Designing an antibody Fv against HypC

The target is HypC, a hydrogenase maturation factor from Helicobacter hepaticus. Its site combines a largely hydrophobic loop, the strands beside it and a helical face, with charged residues among them.

Target sequence: MCLAIPSKVVEIKDNNMAVVDTLGVSREASLDLLNESVNIGDWVLLHIGYVMSKIDEESARESLRLYEQILQSMQEEENERIEANK

Starting antibody Fv: VH: EVQLVESGGGLVQPGGSLRLSCAASGFDSDFIRDNWVRQAPGKGLEWVGEIYSKDYGYTTHYAESVKGRFTISRDDSKNSLYLQMNSLKTEDTAVYYCARGGYPPSDDSFGEKTIYPWGQGTTVTVSS VL: DIVMTQTPLSLSVTPGQPASISCKSSQSLLFIFGAQMLNWVLQKPGQSPQRLIYEASNRDSGVPDRFSGSGSGTDFTLKISRVEAEDVGVYYCMQNLLNGTFGQGTKLEIK

Computed backbone of the complex, before any changes:
Amino acid sequence: MCLAIPSKVVEIKDNNMAVVDTLGVSREASLDLLNESVNIGDWVLLHIGYVMSKIDEESARESLRLYEQILQSMQEEENERIEANK
Amino acid sequence: EVQLVESGGGLVQPGGSLRLSCAASGFDSDFIRDNWVRQAPGKGLEWVGEIYSKDYGYTTHYAESVKGRFTISRDDSKNSLYLQMNSLKTEDTAVYYCARGGYPPSDDSFGEKTIYPWGQGTTVTVSS
Amino acid sequence: DIVMTQTPLSLSVTPGQPASISCKSSQSLLFIFGAQMLNWVLQKPGQSPQRLIYEASNRDSGVPDRFSGSGSGTDFTLKISRVEAEDVGVYYCMQNLLNGTFGQGTKLEIK
Repeated sequence: MCLAIPSKVVEIKDNNMAVVDTLGVSREASLDLLNESVNIGDWVLLHIGYVMSKIDEESARESLRLYEQILQSMQEEENERIEANK
Repeated sequence: EVQLVESGGGLVQPGGSLRLSCAASGFDSDFIRDNWVRQAPGKGLEWVGEIYSKDYGYTTHYAESVKGRFTISRDDSKNSLYLQMNSLKTEDTAVYYCARGGYPPSDDSFGEKTIYPWGQGTTVTVSS
Repeated sequence: DIVMTQTPLSLSVTPGQPASISCKSSQSLLFIFGAQMLNWVLQKPGQSPQRLIYEASNRDSGVPDRFSGSGSGTDFTLKISRVEAEDVGVYYCMQNLLNGTFGQGTKLEIK
């Protein structure tokens, strides 16, 4: 299943917090577990409200394509279940 | 104050083309997810399509009713969103709105809450 | 496509009374971060649409606290605790999980 969520840093806040965005959904995340600085525009991996690492843009985009494929598959399975039960 | 102004509407014959623009002002950050929405006379709102920001590769999606005929683009240097409409049909007659979104107000202790601004609309009439 | 079904399609309310609008989607609207990708949009007479609620339950800035959204998965509700004259208009639910889809709209009138 999905362990870490690729997100783009859109704001750096006080108290070692950042605001991150994934496909238009944004959340605050803590930078407390990260050993390096982040800048607005960096891509990061999130787990349970914490930034775990930085990642490159290509890796982030590939992970997001997989999320989309998972959503499509779940909807296809639901449609097949509905049709089988008619 | 964030303002969106649509332009480019008008009267066109079936099979014609129009290009709509949506100019934004008063906004210091990039929009992340932009929409075109239309409303036929006396009808409800209909989603036309979307474009994501550069960070997401300017990915676009379209309603089935317009796929292949309409193209959404944006020009970040002009803070503008566009809708190119080709092969227009009478059922494309509507007021066209842009709505541009972004900004995450899930916790407003340190964040700015945003409204998804909508423009005033521009009217497209497709009639022979 | 995800189909959005609103009930009722028309609602007439005495000022000061509550109102409730239901929206059902043909598929779950759950997305990453636990976000429910359901918005509520109001179009007042003669005006452009405006978003009231995003992610099912978050009020946009400037939206009065008498408006509240709730729900998850496929079932969502918009409530107005005490309807005022300025609340008249057409209310739409809209999903933005996959592409976009509006419900049919609910016209709210004052009795």

All structures and binding outcomes here are computed predictions, not measurements. Numbering is sequential along each chain, rather than by an antibody scheme. Binder residues are marked heavy or light, and unmarked residues belong to the target. Each variant is made from, and compared with, the baseline, the best design so far.

What happens to affinity when heavy Tyr52→Arg + light Ile32→Val is introduced? The tyrosine rests against the target's Leu23, and the isoleucine against Ile5 and Thr22.

Result: Predicted affinity rises, and both edits enter the baseline. The arginine keeps Leu23 and adds a salt bridge to Glu68, while the valine adds Val25 and Tyr67 to the old contacts. Charge pairing and a snugger hydrophobic fit may both help, but their effects cannot be separated.

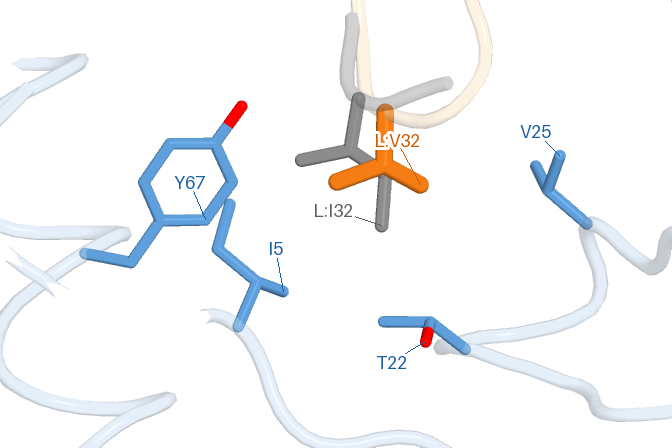
Light Ile32→Val beside Ile5, Thr22, Val25 and Tyr67, with the old side chain gray, the new one orange and target residues blue. Each close-up shows one of several predicted models, with close polar atoms joined by dashes; the text goes by what most predictions agree on, which may be fewer bonds.

Where does heavy Asp55→Trp + heavy Tyr56→Glu + heavy Thr114→Gln stand relative to the baseline? The aspartate pairs with Lys8 and makes a backbone hydrogen bond to Arg61. The tyrosine hydrogen-bonds to the Asp21 and Leu23 backbones and lies against Leu23, Trp43 and Leu64. The threonine grazes Gly24.

Result: Far behind in predicted binding, so the baseline stays. The binder docks differently, with the tryptophan on Leu23 and the helix from Leu64 to Leu71, the glutamate scarcely engaged and the glutamine free. Losing a salt bridge and an aromatic anchor together probably undoes the original arrangement.

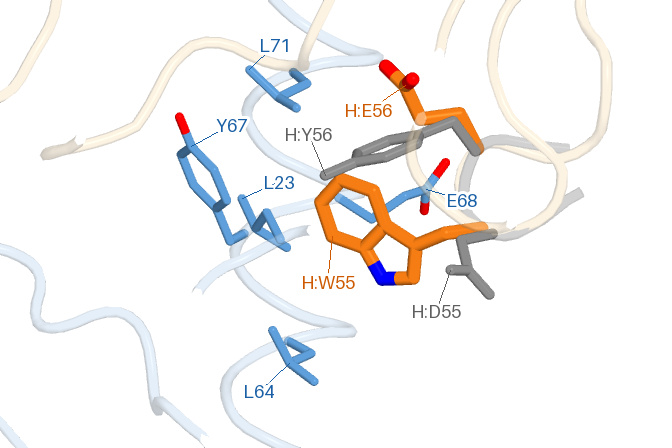
Heavy Asp55→Trp + heavy Tyr56→Glu near Leu23, Leu64, Tyr67, Glu68 and Leu71, with the old binder overlaid on the new pose.

What happens to binding when the binder carries light Ser28→Asn? This CDR-L1 serine has no lasting contact with the target.

Result: Binding is predicted to stay about level, and the edit is dropped. The asparagine makes no lasting contact either, which may explain the tolerance.

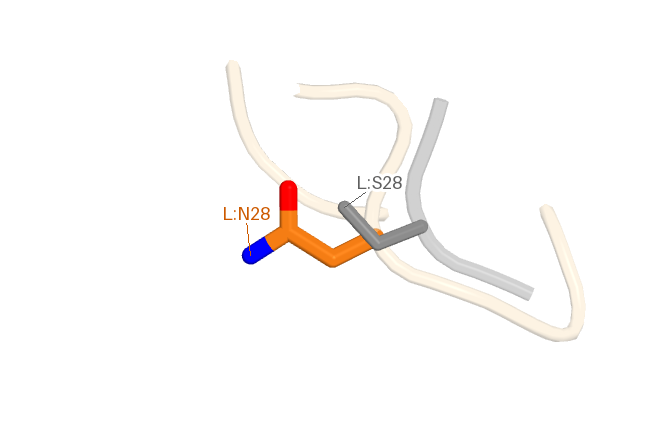
Light Ser28→Asn, with no target residue near enough to draw.

Would the binder lose grip with light Leu29→Val? This neighbouring leucine also sits clear of the target.

Result: No, its modelled grip tightens, and the edit is kept. The valine makes no steady contact, but light Gln27 gains a hydrogen bond to the Gln75 backbone and contact with Glu78, while heavy Tyr103 reaches Ser26. The smaller side chain may act indirectly, by changing how CDR-L1 settles.

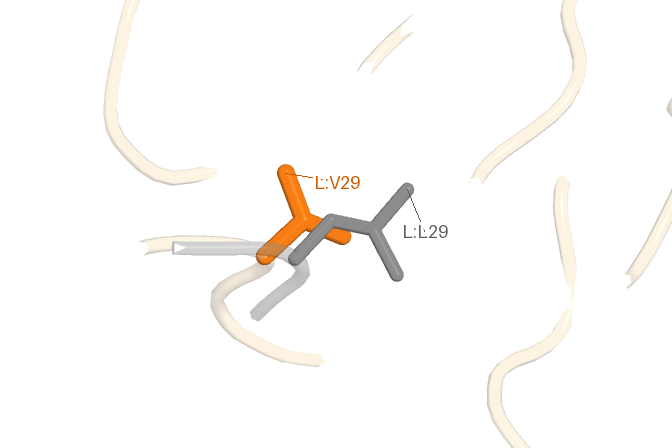
Light Leu29→Val, with no target residue near enough to draw.

Would heavy Asp55→Glu hold the target more firmly? The aspartate pairs with Lys8 and bonds through backbone to Arg61, but lies near the like-charged Glu57.

Result: No, about as firmly in the prediction, so the baseline stays. The longer glutamate keeps both bonds, touches Trp43 and avoids Glu57. Either acid seems able to serve Lys8.

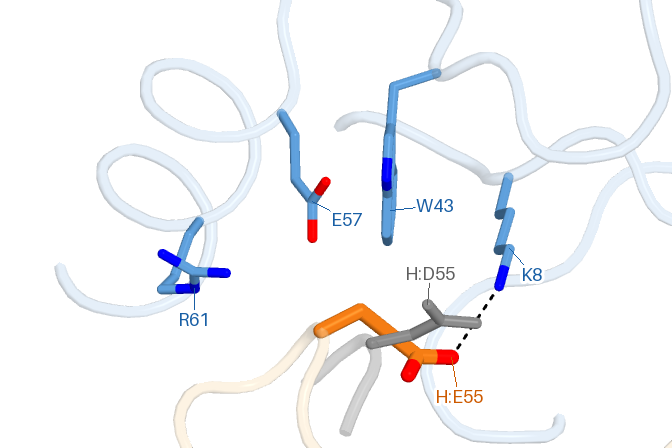
Heavy Asp55→Glu with Lys8, Trp43, Glu57 and Arg61.

How does affinity respond to light Phe33→Tyr? The phenylalanine contacts Val25, Arg27 and Leu46, with a backbone hydrogen bond to Arg27.

Result: Predicted affinity holds roughly steady, and the edit is left out. The tyrosine hydrogen-bonds to Ser7 and Thr22 but leaves Val25. The new bonds may only repay the cost of stripping water from its hydroxyl.

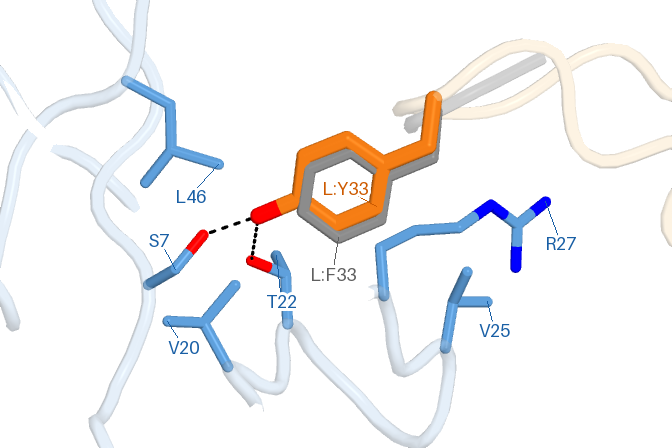
Light Phe33→Tyr with Ser7, Thr22, Val25, Arg27 and Leu46.

Where does heavy Asp108→Gly + heavy Phe110→Val + heavy Gly111→Ser stand against the baseline? In this stretch of CDR-H3, the aspartate is unengaged, the phenylalanine brushes Val19, and the glycine brushes Val19 and Ser26.

Result: About level in computed binding, so none is kept. The valine meets Val10 and makes a backbone hydrogen bond to Glu11, the serine skims Glu11, and the new glycine stays free. These contacts appear to bring little net benefit.

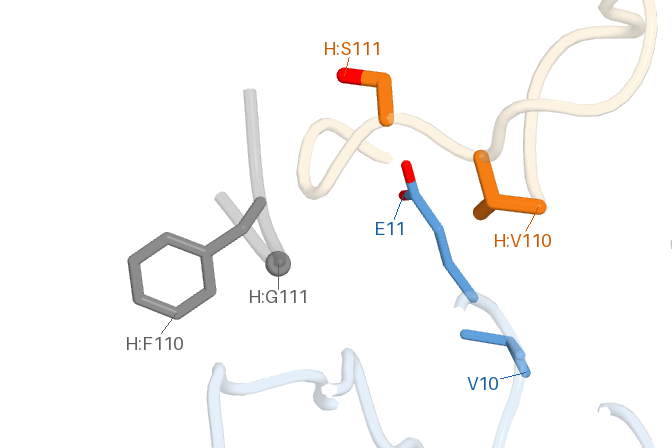
Heavy Phe110→Val + heavy Gly111→Ser near Val10 and Glu11, with the old binder overlaid on the new pose.

What happens to binding with heavy Phe110→Arg + light Phe31→Trp + light Leu98→Thr? Heavy Phe110 grazes Val19, light Phe31 covers Thr22, Leu23, Val25, Tyr67 and Leu71, and light Leu98 lies along Glu68, Leu71 and Gln72.

Result: Predicted binding deteriorates sharply, and the baseline stays. The pose shifts, the tryptophan loses Leu23 and Tyr67, and the threonine meets only Gln75. The arginine pairs with Glu11 but approaches the positive Lys13. Disrupted light-chain packing is a plausible cause, though no edit is isolated.

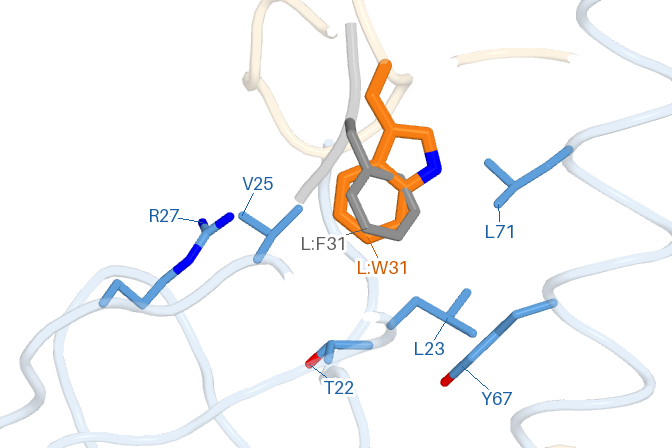
Light Phe31→Trp with Thr22, Leu23, Val25, Arg27, Tyr67 and Leu71.

Would the binder lose grip with light Val29→Leu + light Val32→Pro? The first valine is off the target, while the second touches Ile5, Thr22, Val25 and Tyr67.

Result: Yes, its predicted grip loosens greatly, and the variant is discarded. The proline retains only Ile5 and Tyr67, the leucine stays unengaged, and heavy Ile32 and heavy Arg52 slip off Leu23. Reversing the earlier gain at light 29 probably contributes, and the proline's share cannot be read from this pair.

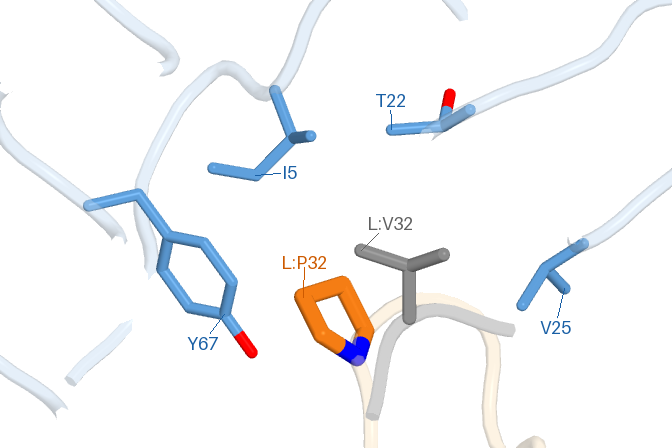
Light Val32→Pro with Ile5, Thr22, Val25 and Tyr67.

Would heavy Asp55→Glu + heavy Thr114→Asn + light Val32→Pro hold the target more firmly? The aspartate engages Lys8 and Arg61, the threonine grazes Gly24, and the valine touches Ile5, Thr22, Val25 and Tyr67.

Result: Yes, slightly more firmly as modelled, and all three join the baseline. The glutamate adds Trp43, the asparagine hydrogen-bonds to the Gly24 backbone, and the proline keeps Ile5 and Tyr67. The new bond may help, although credit cannot be assigned. Proline is tolerated in this company, which points toward light Leu29 as a cause of the previous loss.

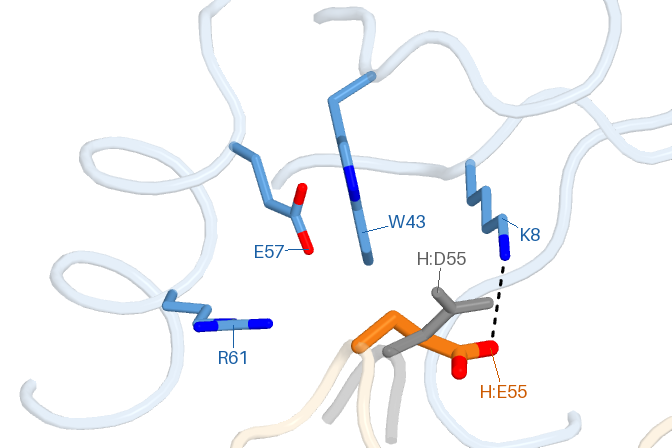
Heavy Asp55→Glu beside Lys8, Trp43, Glu57 and Arg61.

What happens to affinity with heavy Glu112→Gly + light Phe33→Leu? The glutamate has no steady partner on the target, and the phenylalanine now rests on Ile5, Arg27 and Leu46.

Result: Predicted affinity falls, and neither edit is kept. The leucine retains those partners and adds Val25 and a backbone hydrogen bond to Arg27, while the glycine stays free. The contacts do not explain the loss, which might reflect the missing ring or a floppier CDR-H3.

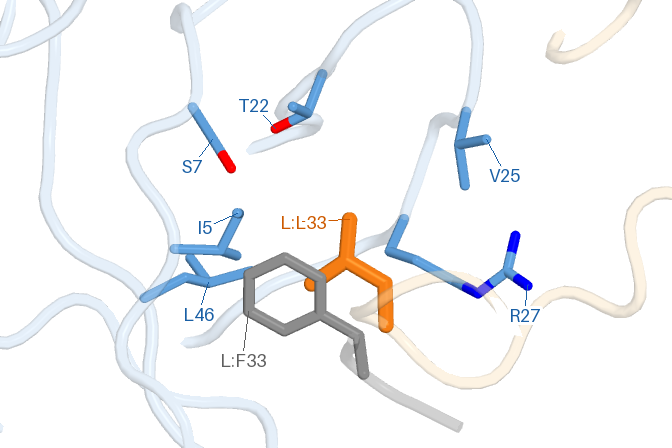
Light Phe33→Leu with Ile5, Val25, Arg27 and Leu46.

Where does heavy Tyr103→Asp + light Phe31→Leu + light Phe33→Trp stand relative to the baseline? The tyrosine lies on Val10 and Asp21. Light Phe31 covers Thr22, Leu23, Val25 and Tyr67, and light Phe33 covers Ile5, Arg27 and Leu46.

Result: Far behind in predicted binding, so the baseline stays. The aspartate touches Val25 and forms backbone-to-backbone bonds with Gly24 and Ser26. The leucine keeps only Tyr67, and the tryptophan trades Leu46 for Thr22. Lost aromatic cover of the target's loop likely matters, but any of the three could contribute.

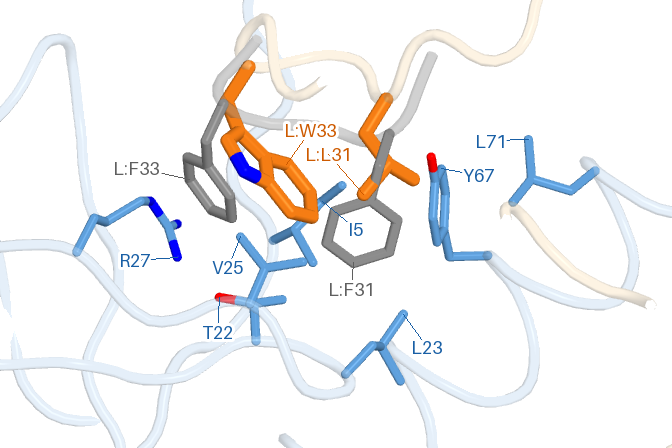
Light Phe31→Leu + light Phe33→Trp with Ile5, Thr22, Leu23, Val25, Arg27 and Tyr67.

What happens to binding when the binder carries heavy Glu55→Asp + heavy Ser106→Thr? The glutamate engages Lys8, Trp43 and Arg61, while the serine is off the target.

Result: Computed binding stays about level, and the baseline is unchanged. The aspartate keeps Lys8 and Arg61 but leaves Trp43 and nears Glu57, and the threonine touches Glu11. Again, the acid's length seems unimportant.

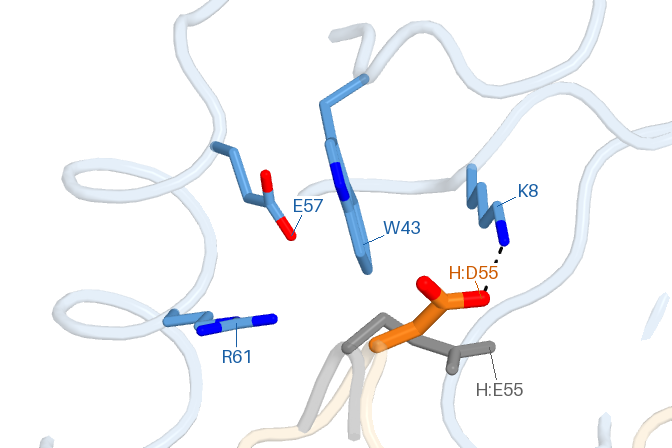
Heavy Glu55→Asp with Lys8, Trp43, Glu57 and Arg61.

Would the binder lose grip with heavy Lys54→Glu + heavy Asn114→Thr + light Leu98→Ile? The lysine makes a backbone hydrogen bond to Arg61, the asparagine bonds to Gly24, and the leucine lies along Glu68, Leu71 and Gln72.

Result: Yes, its modelled grip loosens greatly, and the edits are dropped. Heavy 54 and heavy 55 both lose their bonds to Arg61, the threonine releases Gly24, and the isoleucine loses Glu68. These losses may add up, though their shares are unknown.

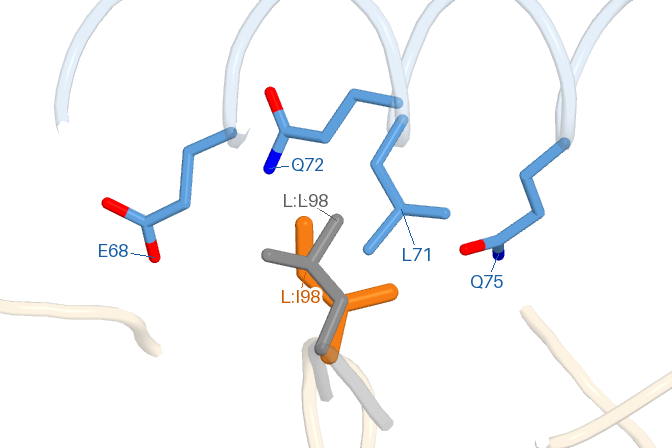
Light Leu98→Ile with Glu68, Leu71, Gln72 and Gln75.

The best design overall carries heavy Tyr52→Arg + heavy Asp55→Glu + heavy Thr114→Asn + light Leu29→Val + light Ile32→Pro. It is predicted to bind far better than the start, with a confidently modelled interface.

Final sequence: VH: EVQLVESGGGLVQPGGSLRLSCAASGFDSDFIRDNWVRQAPGKGLEWVGEIRSKEYGYTTHYAESVKGRFTISRDDSKNSLYLQMNSLKTEDTAVYYCARGGYPPSDDSFGEKNIYPWGQGTTVTVSS VL: DIVMTQTPLSLSVTPGQPASISCKSSQSVLFPFGAQMLNWVLQKPGQSPQRLIYEASNRDSGVPDRFSGSGSGTDFTLKISRVEAEDVGVYYCMQNLLNGTFGQGTKLEIK

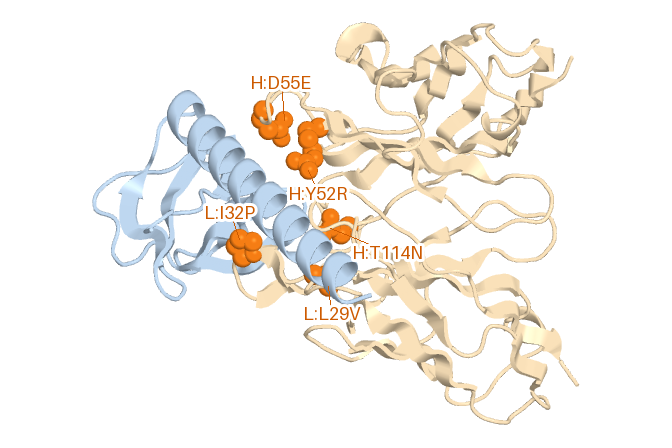
The final complex, with the target pale blue, the binder pale orange and side chains that differ from the start as orange spheres.

The predictions favor a binder that surrounds the target's Leu23 and Val25 with hydrophobic side chains and pairs with nearby charges. On the heavy chain, that means arginine at 52 facing Glu68, either acid at 55 facing Lys8, tyrosine at 56 against Leu23, Trp43 and Leu64, backbone bonds from 54 and 55 to Arg61, and perhaps asparagine at 114 for Gly24. On the light chain, they favor valine at 29 as indirect support, phenylalanine at 31, a compact nonpolar residue at 32, phenylalanine or tyrosine at 33, and leucine at 98 against the helix.

They disfavor replacing heavy 55 and 56 with tryptophan and glutamate, resizing light Phe31, or disturbing light Leu98 and the Arg61 bonds, although each warning rests on combined edits. Extra CDR-H3 contacts near Glu11 bring no evident predicted gain.